Designing a minibinder against a bacterial YbjN domain-containing protein

The target, a YbjN domain-containing protein: MSVARDPTSLARIQGDVQPVTDDSLKATLDGMGYEPKKLSKGFLISIKRDSWTYYIQLVLSSDSSKLGFNSNLGAVESPEAVTAEQWKKLLVSNEDIDPSFFYFDESHKKLYLHRSLDNRSLSASFLRQQIDNFCANIKSTGDLWKFTK

The starting binder, 93 residues long: DKRLRRRLRKARRLKFLKKQFNEMKEQFKELGGKDEDGLQQFSWVFEDFIEEIEEESEEEEDEDEEEEEEEEEEEERIFQFFFEMFLEDLNGQ

Predicted structure:
């Protein structure tokens, strides 16, 4: 009788994807040196790079199927004063910064950059790469969201 | 009304936290701080935190006194984390 036919045992042996939890995510971020701060939702990290500080909130979705990165890019008090061309440039840039994208929270009138990753076994090196790329997207698009306050 | 009193208490606490943050911003400027972009970004994160607390209070209207005290302790710990992060940014100037 073969233990290898046990679906649970095979999944664990053959590289079963293990979702991160709040605890394992915190431990991973700590090991990377980011000093995460627990908020009511997820963790906040700050990254100092080239005289800029990036604040990124990392949040597991409610069903824990996804890990989200979110960065507040500022308020837009009068969205109708922002030109159609300015909004279009943000939409166009979403193709260049995939899987990051801009979104506008209309209820709070705030612009964000967001990225969503499937919550599978996230290696520290992959998570670091994703964080670095997200910061690069914030920096490279800075001219596009200068209208926020 | 218990619901109204809870909302008023939370509003007073949020006003206090906002006042403390504004005082920190003024102290940063008086000490010759020049990282205005970093202070702006930190302000955005702090405002998101305040908004979460406000939305939370509007949704949880029938909490007992012990649950309310636990929420206030959690909020204070998070607020203290924001102050610690702000101070670290100042030291990095």
């Amino acid at each position: 009788m073969s233990v290898a036919r046990d679906p649970t045992s095979l999944a664990r042996i053959q590289g079963d994807v293990q979702p991160v939890t709040d605890d394992s995510l915190k431990a991973t971020l700590d090991g990377m040196g980011y000093e995460p701060k627990k908020l009511s939702k997820g963790f906040l990290i700050s990254i100092k790079r080239d005289s800029w500080t990036y604040y990124i909130q990392l949040v597991l979705s409610s069903d824990s199927s996804k890990l989200g990165f979110n960065s507040n890019l500022g308020a837009v008090e009068s969205p109708e004063a922002v030109t159609a061309e300015q909004w279009k440039k943000l939409l166009v840039s979403n193709e260049d910064i995939d899987p990051s994208f801009f979104y506008f929270d209309e209820s709070h009138k705030k612009l964000y950059l967001h990225r969503s990753l499937d919550n599978r076994s996230l290696s520290a090196s992959f998570l670091r790469q994703q964080i670095d790329n997200f910061c690069a997207n914030i920096k490279s698009t800075g001219d596009l969201w200068k209208f926020t306050k | 009304d218990k619901r109204l009193r809870r909302r008023l208490r939370k509003a007073r606490r949020l006003k206090f936290l906002k006042k403390q943050f504004n005082e920190m911003k003024e102290q940063f400027k008086e000490l010759g701080g020049k990282d205005e972009d970093g202070l702006q970004q930190f302000s955005w994160v702090f405002e998101d935190f305040i908004e979460e607390i406000e939305e939370e209070s509007e949704e949880e209207e029938d909490e007992d006194e012990e649950e309310e005290e636990e929420e206030e302790e959690e909020e204070e710990r998070i607020f203290q984390f924001f102050f610690e992060m702000f101070l670290e940014d100042l030291n990095g100037q």

The site lies mostly on the target's strands and nearby loops. It offers hydrophobic and aromatic side chains (L39, L44, W52, Y55), polar groups (N72, H108, Y112) and several lysines (K37, K48, K110), and the binder meets it with its second and third helices. Nothing here comes from experiment: every structure and every effect on binding is a computational prediction.

Each candidate carries substitutions in the binder and is compared with the incumbent, the best design up to that point.

1. What happens with D48->L and D89->E? Predicted affinity falls, and the starting design stays. In that design, binder D48 hydrogen-bonds to target N72 and Y112 and forms a salt bridge with K110, while binder D89 pairs with target K48 and bonds to Y55. Leucine can make none of these polar bonds, and glutamate moves its charge farther out. The candidate has no reliable modelled pose, so either change could be responsible.

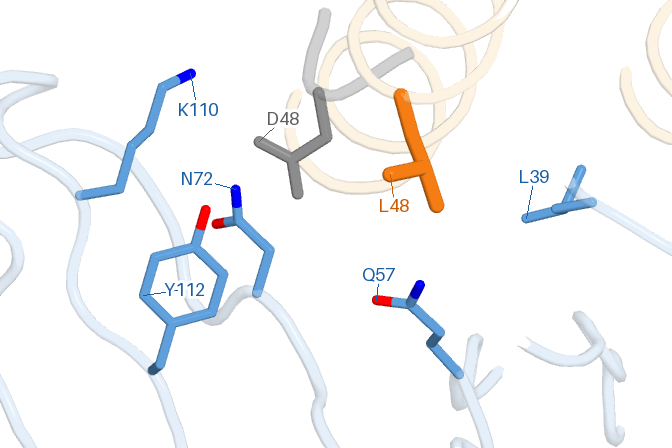
D48->L near target N72, K110 and Y112, with the old side chain gray, the new one orange and target residues blue. Each close-up shows one of several predicted models, with close polar atoms joined by dashes; only those that persist from model to model count as bonds in the text.

2. How do F16->I, K19->D and G38->M fare? Predicted affinity rises, making this candidate the incumbent. Binder positions 16 and 19, on the first helix, have no steady target contact before or after. G38 grazes target Y55, and methionine grazes T53 as well. Binder D89 trades its salt bridge to target K48 for a hydrogen bond to S46. Methionine may steady the second helix better than glycine, but the contacts do not clearly explain the gain.

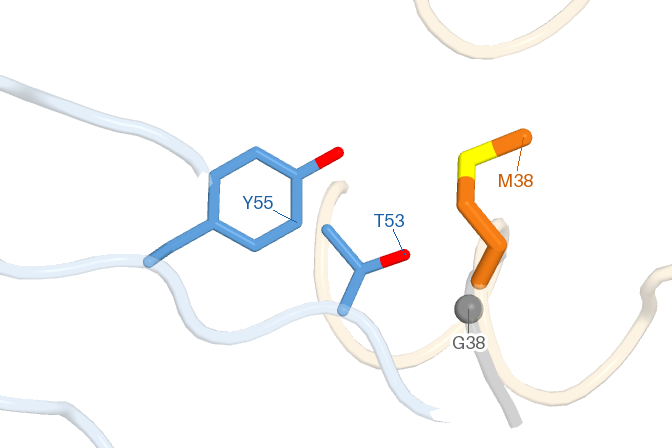
G38->M beside target T53 and Y55.

3. What does F81->E do? It brings a large rise in predicted affinity and is carried forward. The phenylalanine, on the binder's third helix, lies against target K37 and K38. Glutamate still rests on K37 and adds a salt bridge to it, while binder R77 now packs against target K38 and hydrogen-bonds to its backbone. An acid probably suits this lysine-rich edge better than a ring does, since it can pair with the charge as well as touch the side chain.

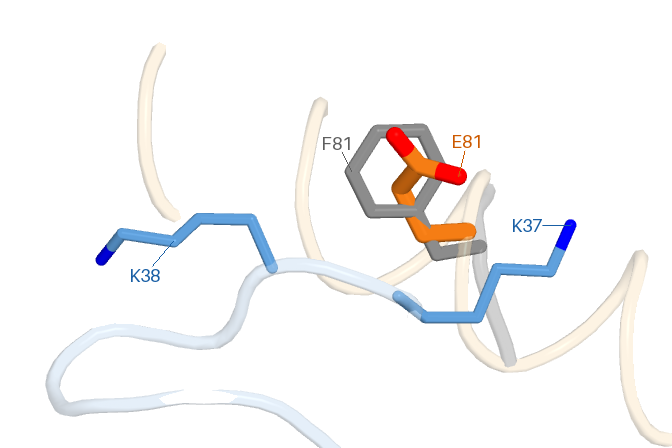
F81->E with target K37 and K38.

4. Where do W44->N, E51->H and M85->I lead? To a fall in predicted affinity, so none is kept. Binder W44 spreads over target N72, L73, G74, W145 and K149, whereas asparagine holds only N72. Histidine at 51 still touches target H108 but lacks the salt bridge to K110. The shorter, branched isoleucine at 85 keeps target K37 and L44 but no longer reaches I45, S46 or Y55. Binder Q40 and E47 pick up contacts, apparently too little to compensate, and this candidate alone cannot show which loss matters.

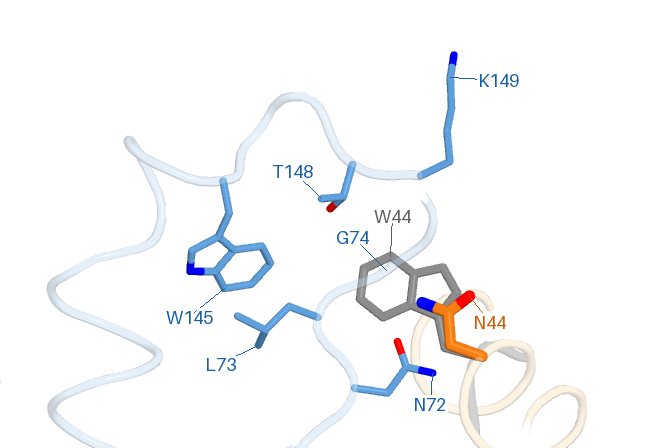
W44->N among target N72, L73, G74, W145 and K149.

5. What comes of W44->F, D48->N and E88->G? Predicted affinity falls sharply and the incumbent stands. No trustworthy pose emerges, so only the old contacts offer clues. Phenylalanine is smaller than binder W44 and cannot copy its hydrogen bond to the target's K149 backbone. Asparagine resembles D48 but has no charge for target K110. Glycine removes a possible repulsion between binder E88 and target E35, yet tends to weaken a helix.

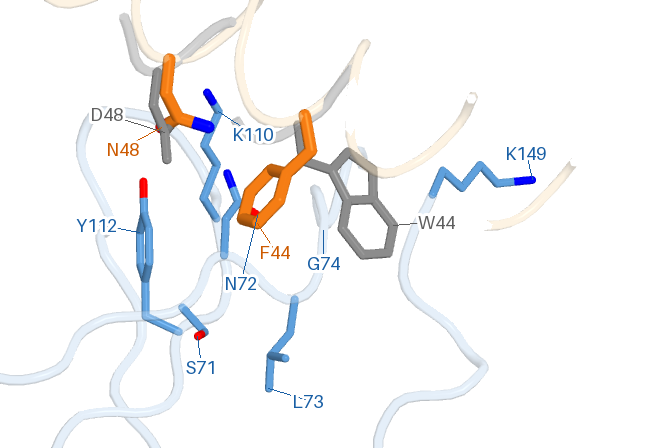
W44->F and D48->N laid onto the earlier design's pose, near target N72, K110, Y112 and K149.

6. And W44->N on its own? Predicted affinity holds about level, and the incumbent keeps its place. Asparagine retains the backbone hydrogen bond and packing with target N72 but gives up L73, G74, W145 and K149. Binder Q40 settles against target K149, and binder Q41 loses its hydrogen bond to target W52. The tryptophan's broad contact therefore seems dispensable, which points to E51->H, M85->I or the combination as the trouble in candidate 4.

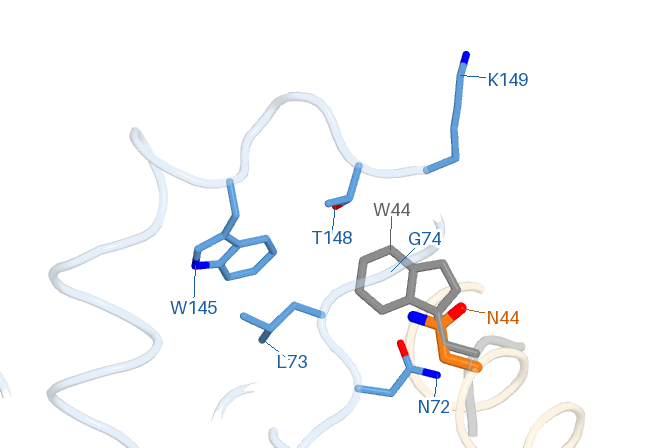
W44->N with target N72, L73, G74, W145 and K149.

7. What is the effect of E55->I, E74->F and E81->D? A steep fall in predicted affinity rules the set out. Isoleucine cannot keep binder E55's hydrogen bond to target H108. Position 74 goes from brushing target L39 to packing on S40, while binder I78 loses S40 and R77 loses target K38. Aspartate at 81 touches target K37 without the salt bridge, perhaps because it is too short. The new ring may also disturb the third helix's fit along this loop.

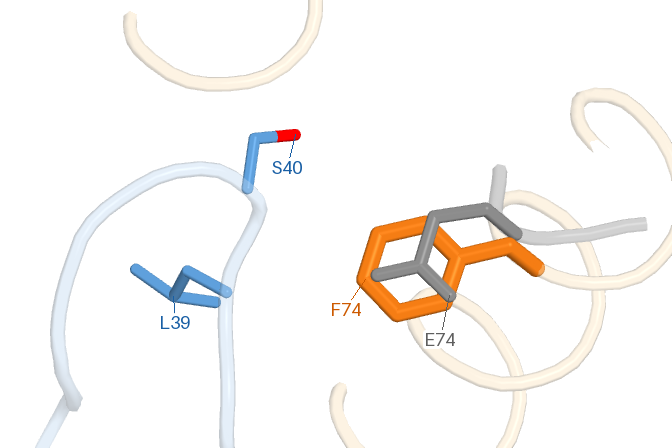
E74->F beside target L39 and S40.

8. How does the binder respond to M38->Y, W44->Y and D48->W? Its predicted affinity falls a long way, and the candidate is dropped. The model cannot place it with confidence. In the incumbent, binder M38 packs on target T53, W44 covers the area around target N72, and D48 bonds to target N72, K110 and Y112. A bulky, uncharged tryptophan in that polar cluster is a plausible cause, though the tyrosines may contribute.

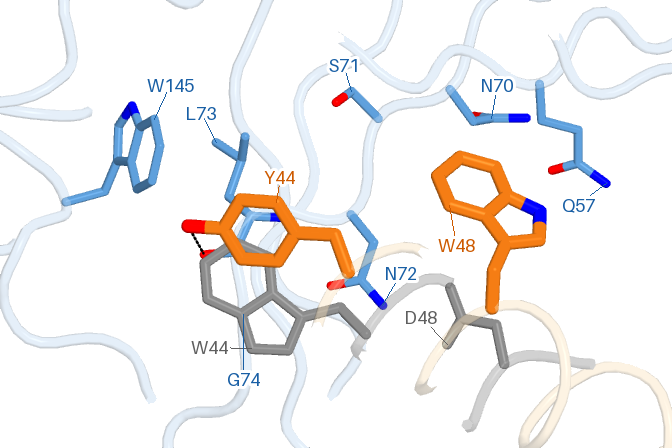
W44->Y and D48->W near target Q57, N70, N72 and W145.

9. What about M38->G, E52->R and E55->D? Predicted affinity falls, leaving the incumbent unchanged. Glycine gives up the methionine's packing on target T53. Arginine loses binder E52's hydrogen bond to target S40, only skims S40 and Q57, and brings positive charge to a site already rich in lysine. Aspartate at 55 preserves the hydrogen bond to target H108, so the other two substitutions are the likelier causes.

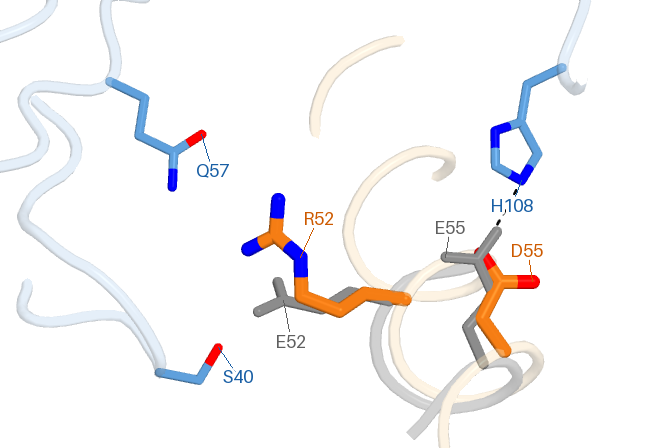
E52->R and E55->D with target S40, Q57 and H108.

10. What follows from M38->Q, E47->Q and G92->E? Here predicted affinity falls, and nothing is carried forward. Glutamine at 38 makes only glancing contact with target K48, T53 and Y55, where methionine packs on T53. Binder position 47 hardly touches target K110 in either form, although it loses a charge complementary to that lysine. E92, in a binder loop, packs against target K48 without a salt bridge. Looser packing at 38 may matter, but it is not tested alone.

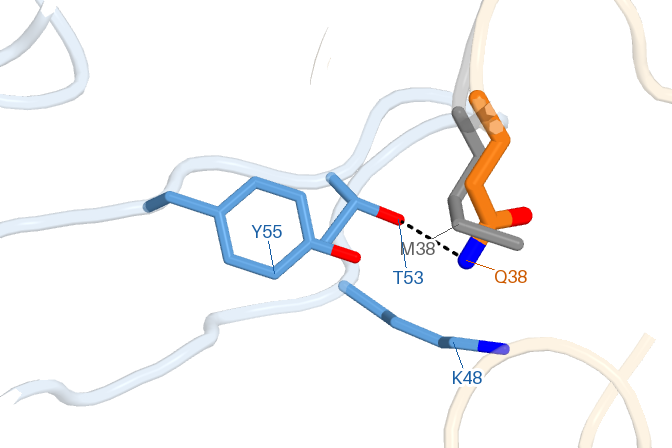
M38->Q near target K48, T53 and Y55.

11. How do Q41->K, D48->F and E51->D turn out? The fall in predicted affinity is large, and they are discarded. With no dependable pose, the explanation rests on what is replaced. Binder Q41 packs on target W52 and Y55 and hydrogen-bonds to W52 and the T53 backbone, while D48 and E51 both form salt bridges with target K110. Phenylalanine removes one acid and aspartate shortens the other, which may leave K110 poorly matched.

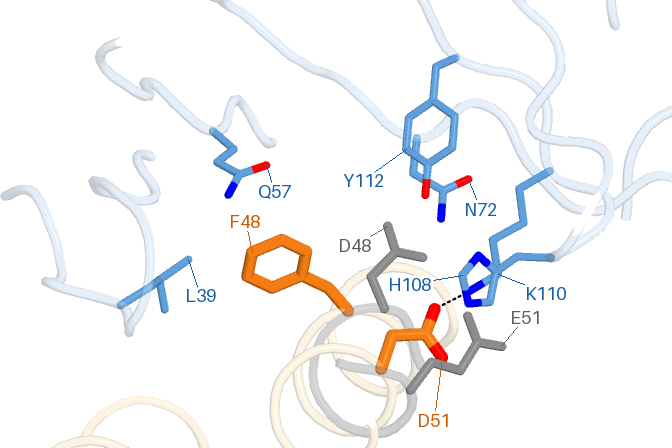
D48->F and E51->D near target N72, H108, K110 and Y112.

12. What does Q40->K do alone? Predicted affinity is essentially unchanged, so the incumbent remains. Binder Q40 just brushes target K149, and lysine packs against it. Any benefit from the closer contact may be offset by the like charges, or this position at the rim may simply matter little.

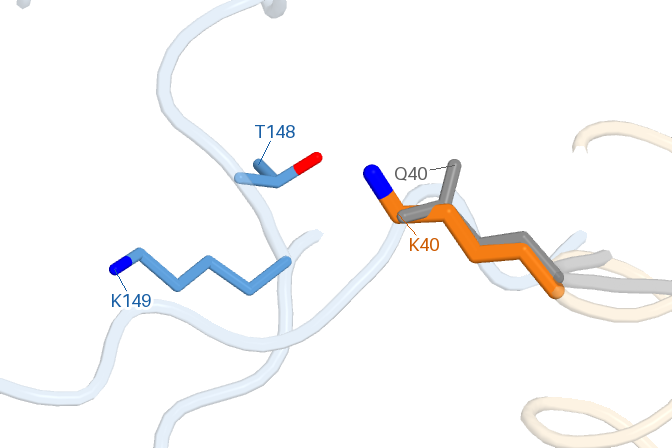
Q40->K beside target T148 and K149.

13. What results from E52->L and M85->Y? Predicted affinity falls heavily, and the pair is set aside. Leucine exchanges binder E52's hydrogen bond to target S40 for packing on target K41, though binder E56 takes up a bond to S40. Tyrosine at 85 gains hydrogen bonds to target S46 but loses Y55. Binder R77 and I78 also let go of target K38 and S40. The rigid ring may shift the third helix where flexible methionine fits, though the leucine could share the blame.

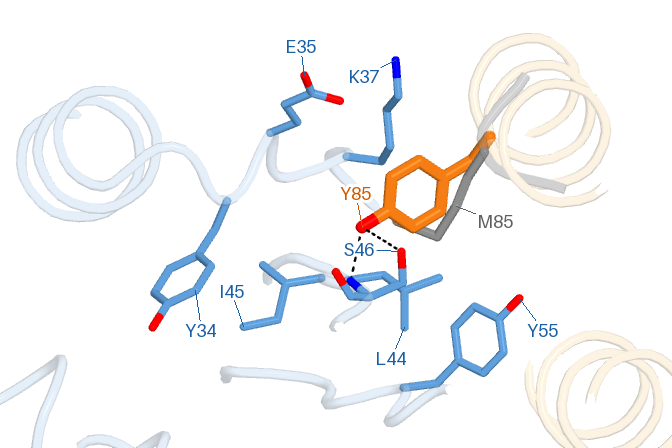
M85->Y among target K37, L44, I45, S46 and Y55.

14. Where do M38->Q, Q41->E and R77->Y leave the design? Predicted affinity falls far below that of the incumbent, which stays. Binder Q38 and Y77 make no steady contact, giving up target T53 and K38 respectively. Glutamate at 41 keeps target Y55 but loses W52 and the bond to the T53 backbone, plausibly because it lacks glutamine's hydrogen-bond donor. Binder D37, F42 and W44 lose interactions too, which suggests a wider loosening that new contacts with target K110 and K37 do not repair.

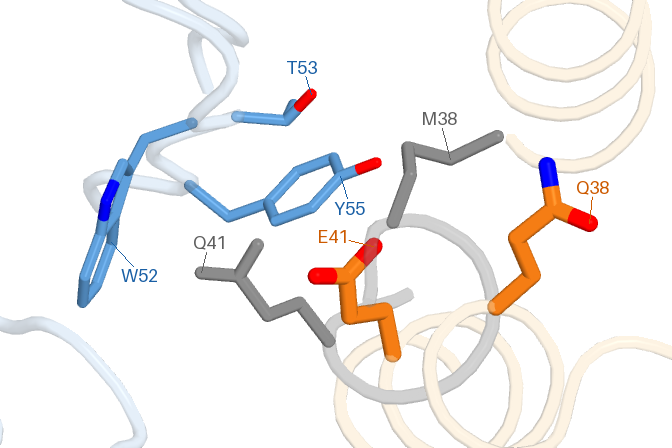
Q41->E and M38->Q with target W52, T53 and Y55.

15. What do D37->Q and W44->N do together? Predicted affinity rises, and this candidate becomes the incumbent. Like the aspartate, binder Q37 packs on target W52, but its amide can donate a hydrogen bond and now bonds to the T53 backbone. Binder N44 gives up the tryptophan's wider contacts and adds a hydrogen bond to the target's N72 backbone. Binder M38 gains target Y55 and Q40 bonds to the K149 backbone, while Q41 leaves target W52 and E51 leaves H108. Since W44->N alone makes little difference, the gain probably comes from Q37 or from the pairing.

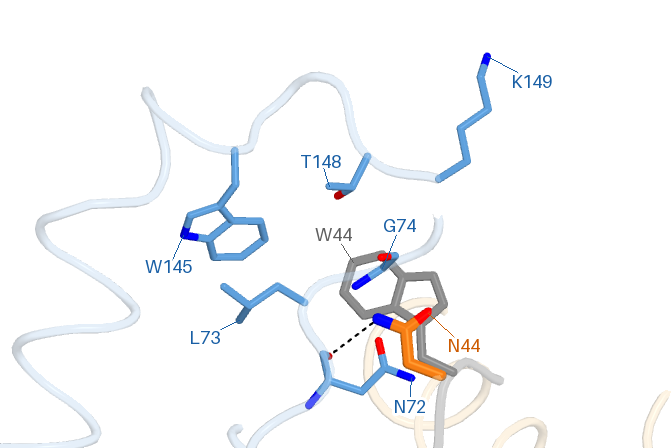
W44->N alongside target N72, L73, G74, W145 and K149.

The best design overall is candidate 15, which carries F16->I, K19->D, D37->Q, G38->M, W44->N and F81->E. It has a confidently modelled interface and a predicted affinity far above that of the starting binder.

Its sequence: DKRLRRRLRKARRLKILKDQFNEMKEQFKELGGKDEQMLQQFSNVFEDFIEEIEEESEEEEDEDEEEEEEEEEEEERIFQEFFEMFLEDLNGQ

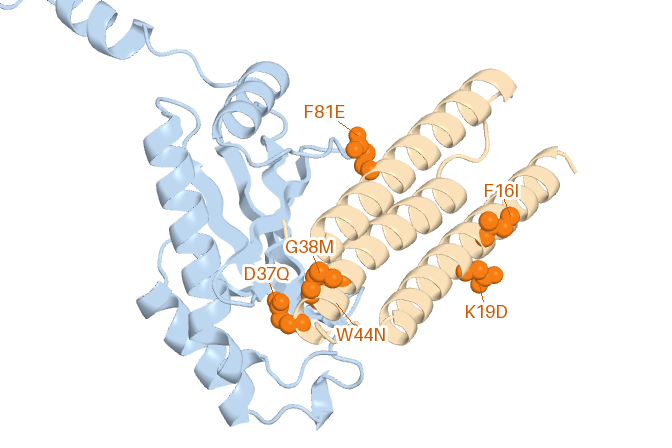
The final complex, with the target pale blue, the binder pale orange and side chains that differ from the start as orange spheres.

So what does this target want from a binder? The predictions favor acids facing its lysines. The clearest evidence is glutamate in place of phenylalanine at binder position 81, beside target K37. In the final model E81 packs on that lysine, and binder E84 and E88 supply the salt bridges. On the second helix, binder D48 bonds to target N72, K110 and Y112, supported by E51 at K110, E52 at S40 and E55 at H108. Every candidate that replaces D48 loses predicted affinity and a reliable pose, although each carries other changes too.

Over target L39, L44 and Y55, the predictions favor keeping the hydrophobic cover of binder F42, V45, I78, F82 and M85. Around it, binder Q37, M38 and Q41 fit the target's W52, T53 and Y55 stretch, R77 holds the backbone of target K38, and D89 bonds to target S46 and Y55. There is more freedom at binder position 44, where asparagine serves about as well as tryptophan, and at 40, which accepts glutamine or lysine.

On the evidence of combined substitutions, the changes to avoid are hydrophobic or uncharged residues at binder position 48, removing or shortening the acids at 51 and 81, replacing E52 or the methionines at 38 and 85, and putting new rings at 74 or 77. Extra contacts alone do not reliably raise predicted affinity, and the designs that fare best match the target's charges and backbone groups while keeping that hydrophobic cover intact.